Designing a minibinder against a Staphylococcus aureus FIVAR domain

This site asks a binder to cover greasy patches while also satisfying the polar groups between them. The target, a FIVAR domain-containing protein from Staphylococcus aureus, presents helices that mix small hydrophobic side chains with amides and positive charges, bordered by a loop.

Target sequence: LKAQANGAQRVSNAQDVQRNTTELNTAMGQLKHAIADKTTTLASSKYVNADSTKQNAYTTKVTNAEHIISGTPTVVTTPSEVTAAANQVNSAKQELNGDERLRVA

Starting binder, 63 residues: MEEAIKIAAALAEEEGDPGLMLIVDLMIYFYDEGQYNIVLYLLKQFLEFLEEKRKEKSSSSSN

Computed backbone of the complex, before any changes:
Amino acid sequence: LKAQANGAQRVSNAQDVQRNTTELNTAMGQLKHAIADKTTTLASSKYVNADSTKQNAYTTKVTNAEHIISGTPTVVTTPSEVTAAANQVNSAKQELNGDERLRVA
Amino acid sequence: MEEAIKIAAALAEEEGDPGLMLIVDLMIYFYDEGQYNIVLYLLKQFLEFLEEKRKEKSSSSSN
Repeated sequence: LKAQANGAQRVSNAQDVQRNTTELNTAMGQLKHAIADKTTTLASSKYVNADSTKQNAYTTKVTNAEHIISGTPTVVTTPSEVTAAANQVNSAKQELNGDERLRVA
Repeated sequence: MEEAIKIAAALAEEEGDPGLMLIVDLMIYFYDEGQYNIVLYLLKQFLEFLEEKRKEKSSSSSN
């Protein structure tokens, strides 16, 4: 009876792990999607002609995203940190001002 | 890493614990998906659960 109750607790704890893992996988997909257009973005006028501060912000966030995806040098196990990284990439991408600078120049 | 998953599967079957089996199933799934950082996380969780189960089994035997 005691062993059976402990088994039910381990199943419940394993289901918590399953839920976190599912959330983590979803967040990783969002992060991969956020950087999917890296090559295109780096070749684009909006990046190439952007302020160096905006360029560096974008490339820093993309590099951080690549590290999270590869699991090196650190393994991130918190879905919210992974989602935040995706949001940071997308925000830095939207802040690229190369098209605007080209028009003003 | 595939070999670590095979060892975990064998240990889970030896224990007969559905919680351990669930974690092994997740490891296999994410390994096939190429999500190796997730597999490493799951392996750590598996080992902690296995250790806890074996510690409980020892205590029960002393009763």

All structures and outcomes here are computed, with designs judged by their predicted interfaces rather than by experiment. Each design edits the best binder so far, called the template, and is compared with it.

What does I23→L do in the binder's second helix? It ranks better and becomes the template. Isoleucine touches target A14, while leucine reaches both A14 and V17. Branching farther from the backbone probably suits this shallow hydrophobic patch.

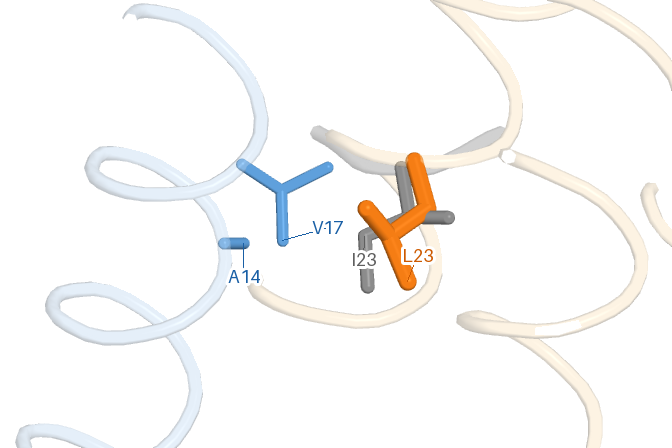
I23→L beside target A14 and V17, with the old side chain gray, the new one orange and target residues blue. Only one of the repeated predictions is pictured each time, with dashes for its possible hydrogen bonds; the text goes by what most predictions agree on, which may be fewer bonds.

How do G34→K, I38→H and L42→Y fare together? They bring a large predicted loss and are dropped. In the template, loop residue G34 has no steady contact, while in the third helix I38 packs against target T21, L24 and N25, and L42 against T21. The variant has no reliable docking pose, and no single edit can be blamed.

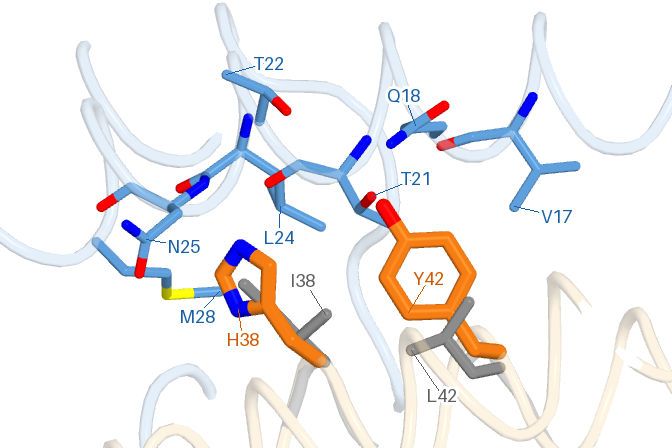
I38→H and L42→Y overlaid on the template's pose, near target T21, L24 and N25.

What follows from Q35→L, in the loop between those helices? The design underperforms in silico, so glutamine stays. Q35 hydrogen-bonds to target N25 and K32. Leucine's side chain cannot, which may explain why the modelled pose becomes uncertain.

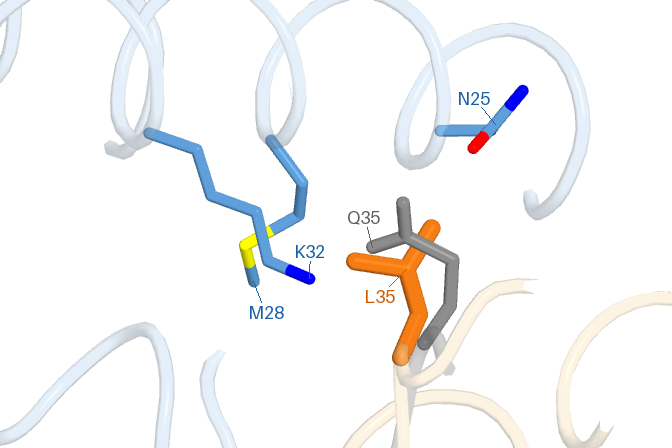
Q35→L near target N25, M28 and K32.

How does F30→L in the second helix compare? It is inferior by the score and is set aside. Both side chains lie against target T21 and N25, and neighboring contacts shift in both directions, leaving no clear explanation.

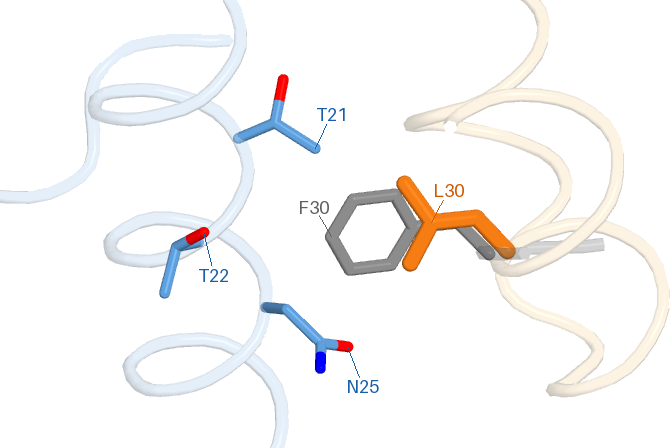
F30→L beside target T21 and N25.

What happens with N37→G, L40→R and K44→R along the third helix? They give a large predicted gain, and all enter the template. N37 rests on target M28 and I69, whereas glycine makes a backbone-to-backbone hydrogen bond with I69. L40 touches only target G71; arginine adds T72 and bonds to the S70 backbone. K44 has no steady partner, but R44 bonds to the backbone of target V75.

Glycine plausibly allows a closer approach while the arginines reach exposed carbonyls, though the credit cannot be divided.

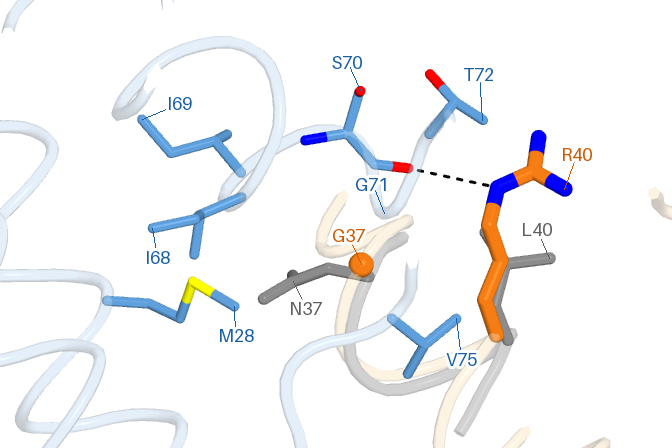
N37→G and L40→R near target I69, S70, G71 and T72.

What about L42→F on its own? It ranks far worse, and leucine is kept. L42 sits against target T21, and with phenylalanine the model finds no convincing pose. The ring may be too bulky for the space between the helices.

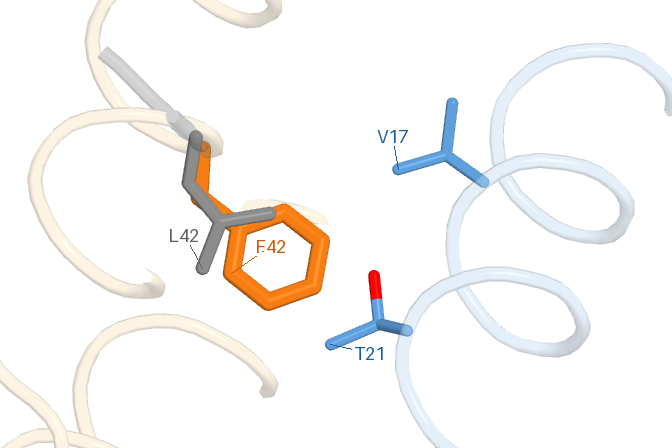
L42→F near target V17 and T21.

What does F30→Q change? It is predicted to boost binding and is carried forward. Glutamine keeps phenylalanine's contact with target T21 and hydrogen-bonds to N25, while binder Q35 gives up its own bond to N25. Since leucine ranks worse here, the benefit seems to come from pairing amides rather than from removing the ring.

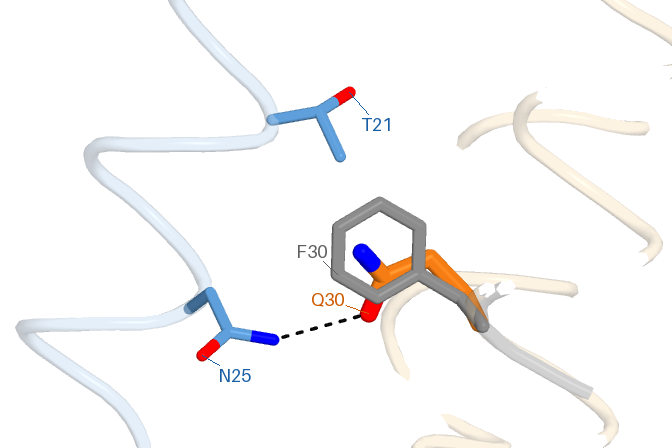
F30→Q beside target T21 and N25.

Where does F49→M, farther along the third helix, leave the design? It ranks about level, so the template stands. Phenylalanine covers target R10, N13, A14 and V17, and methionine keeps all but V17. A long, flexible side chain apparently covers enough of this surface.

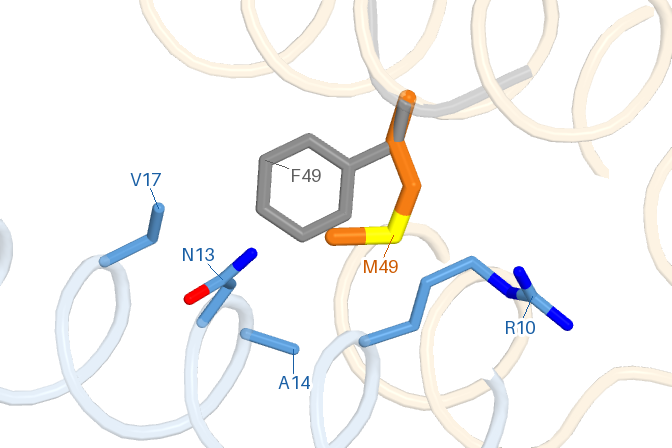
F49→M against target R10, N13, A14 and V17.

What comes of combining D17→T, I38→F and R40→Y? The design is far inferior by the score and is discarded. In the template, loop residue D17 forms a salt bridge with target R10, I38 packs against L24, N25 and M28, and R40 lies along G71 and T72. No dependable pose remains. Lost charges or added bulk could be responsible, but the effects are inseparable.

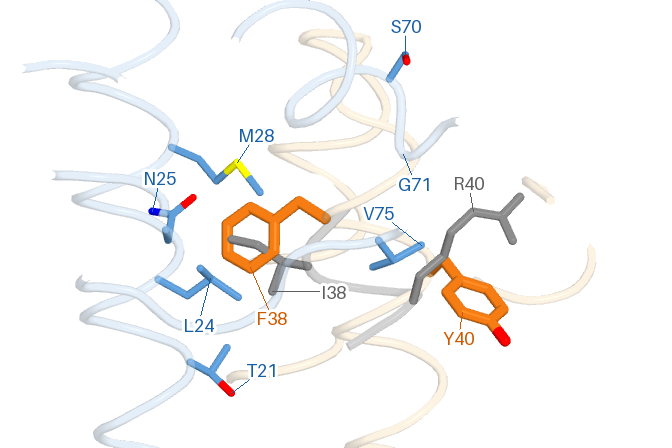
I38→F and R40→Y near target L24, N25, M28, S70 and G71.

How does L42→K perform? It is predicted to diminish binding sharply and is not kept. L42 only grazes target V17 and T21, yet lysine leaves the docking unresolved. Taken with phenylalanine's result, this suggests a snug, nonpolar space that suits neither a ring nor a charge.

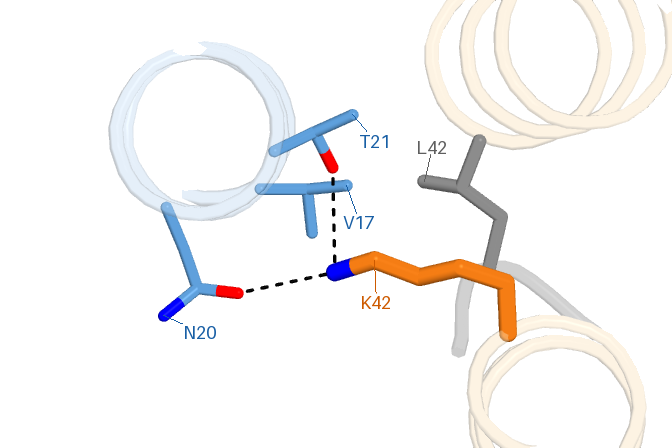
L42→K near target V17, N20 and T21.

What is the effect of Y36→P at the start of the third helix? The design outperforms the template in silico and replaces it. Tyrosine merely brushes target I69 and S70, whereas proline packs against S70. Nearby, binder G34 gains a backbone hydrogen bond to target K32, and Q35 trades its K32 bond for contact with M28. Proline often suits a helix's first turn and may set the shape of the preceding loop.

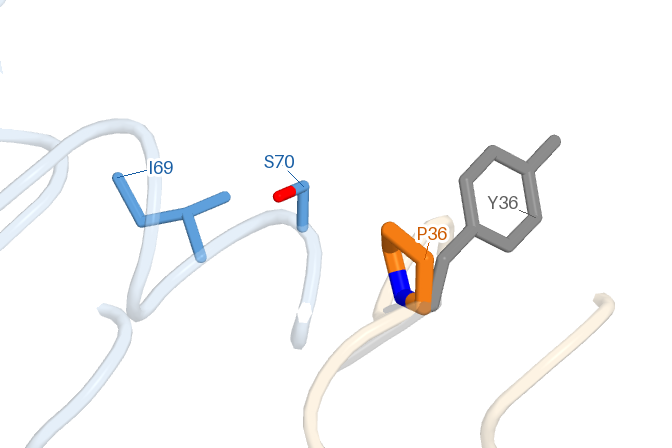
Y36→P beside target I69 and S70.

What does the single edit D17→Y do? It yields a predicted loss, so aspartate remains. The salt bridge to target R10 disappears, and tyrosine finds no lasting partner. Binder P18, L22 and L23 also lose contacts, suggesting that the charge pair holds this end of the interface in place.

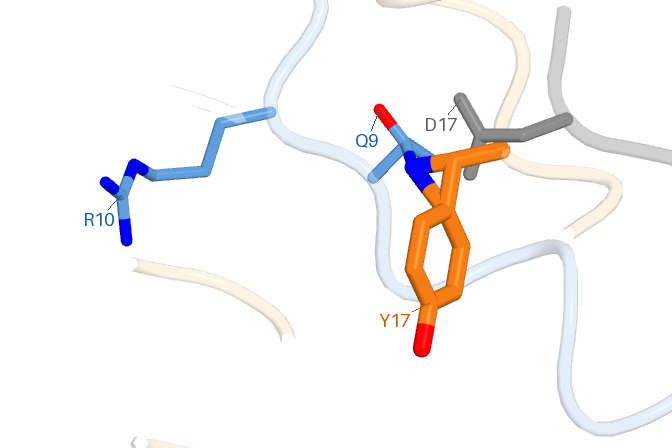
D17→Y near target Q9 and R10.

How do R40→K, R44→K and F49→W work as a set? They rank far worse, and none is adopted. K40 retains arginine's bond to the target S70 backbone and adds one to T72. K44 loses the contact R44 makes with target V75 and only skims T77. W49 covers the same four residues as phenylalanine. These modest changes do not explain so large a drop or single out one edit.

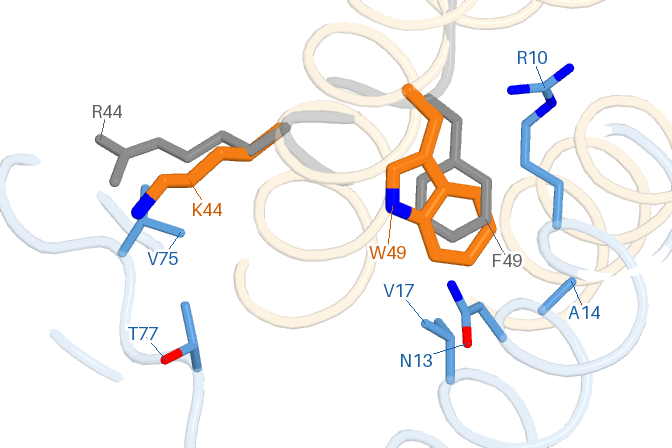
F49→W and R44→K with target R10, N13, A14, V17, V75 and T77.

How does P36→I measure up? It underperforms in silico, leaving proline in place. Packing against target S70 fades to a light touch on I69 and S70, and the contacts of binder G34 with K32 and Q35 with M28 vanish. The resemblance to tyrosine suggests that proline's backbone constraint matters more than hydrophobic bulk.

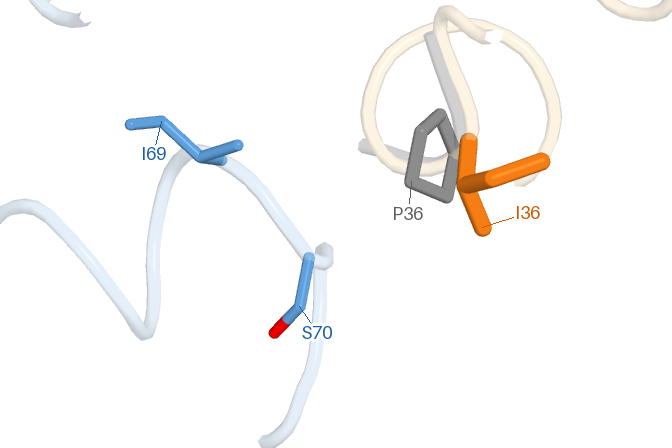
P36→I beside target I69 and S70.

And F49→V? The result is a predicted loss, and phenylalanine stays. Valine touches only target R10, giving up N13, A14 and V17. Because methionine holds level, reach is probably more important here than aromaticity.

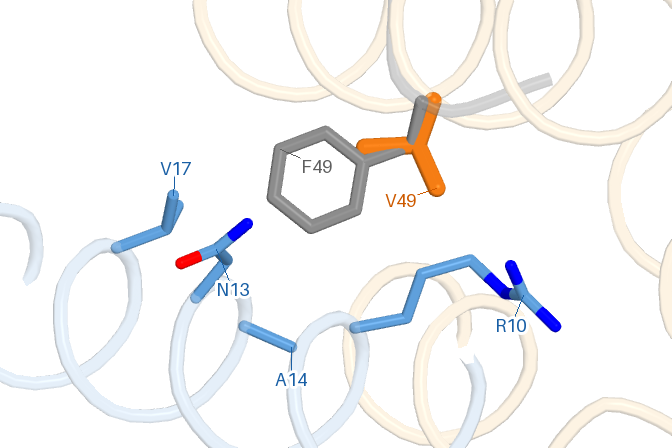
F49→V with target R10, N13, A14 and V17.

What difference does L22→M make in the second helix? The ranking is essentially unchanged, and the template keeps leucine. Methionine preserves the contacts with target A14 and Q15 and adds V11, so an extra contact need not mean a predicted gain.

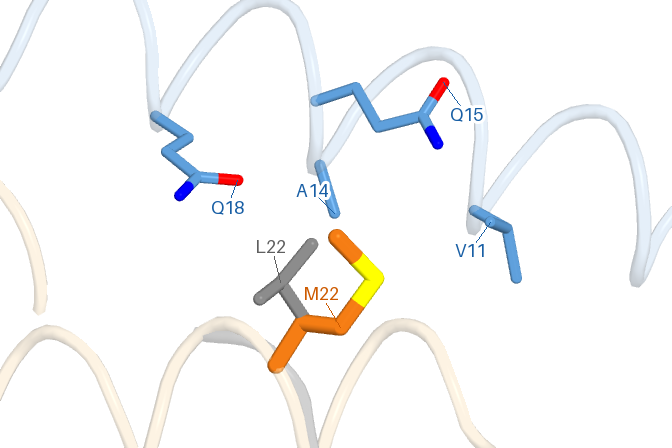
L22→M near target V11, A14, Q15 and Q18.

The best design overall carries I23→L, F30→Q, Y36→P, N37→G, L40→R and K44→R. It ranks far better than the start, with a confidently predicted interface.

Final sequence: MEEAIKIAAALAEEEGDPGLMLLVDLMIYQYDEGQPGIVRYLLRQFLEFLEEKRKEKSSSSSN

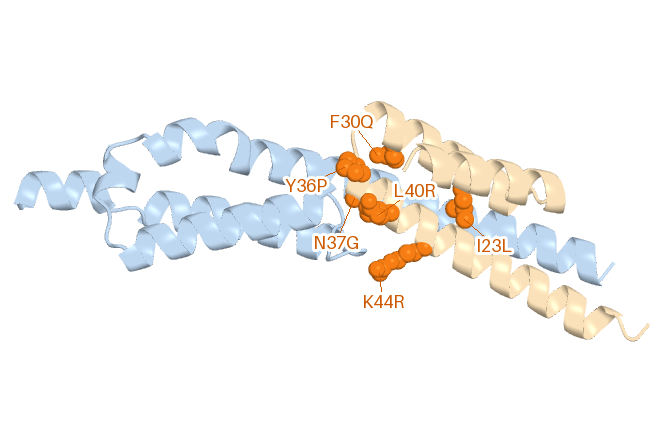
The final complex, with the target pale blue, the binder pale orange and side chains that differ from the start as orange spheres.

What, then, does this target want from a binder? The predictions favor a negative charge at binder position 17, facing target R10. Around target A14, they favor leucine at 23, leucine or methionine at 22, and phenylalanine or methionine at 49. The polar stretch at target N25 suits glutamine at 30, with glutamine retained at 35. Toward the target's loop, they favor proline at 36 plus glycine at 37 and arginines at 40 and 44, those three supported only as a group. Binder I38 and Y41 pack around target L24, though neither is tested alone.

The predictions argue against a ring or positive charge at 42, where leucine fits, and against leucine at 30 or 35, a short side chain at 49, or losing the salt bridge at 17.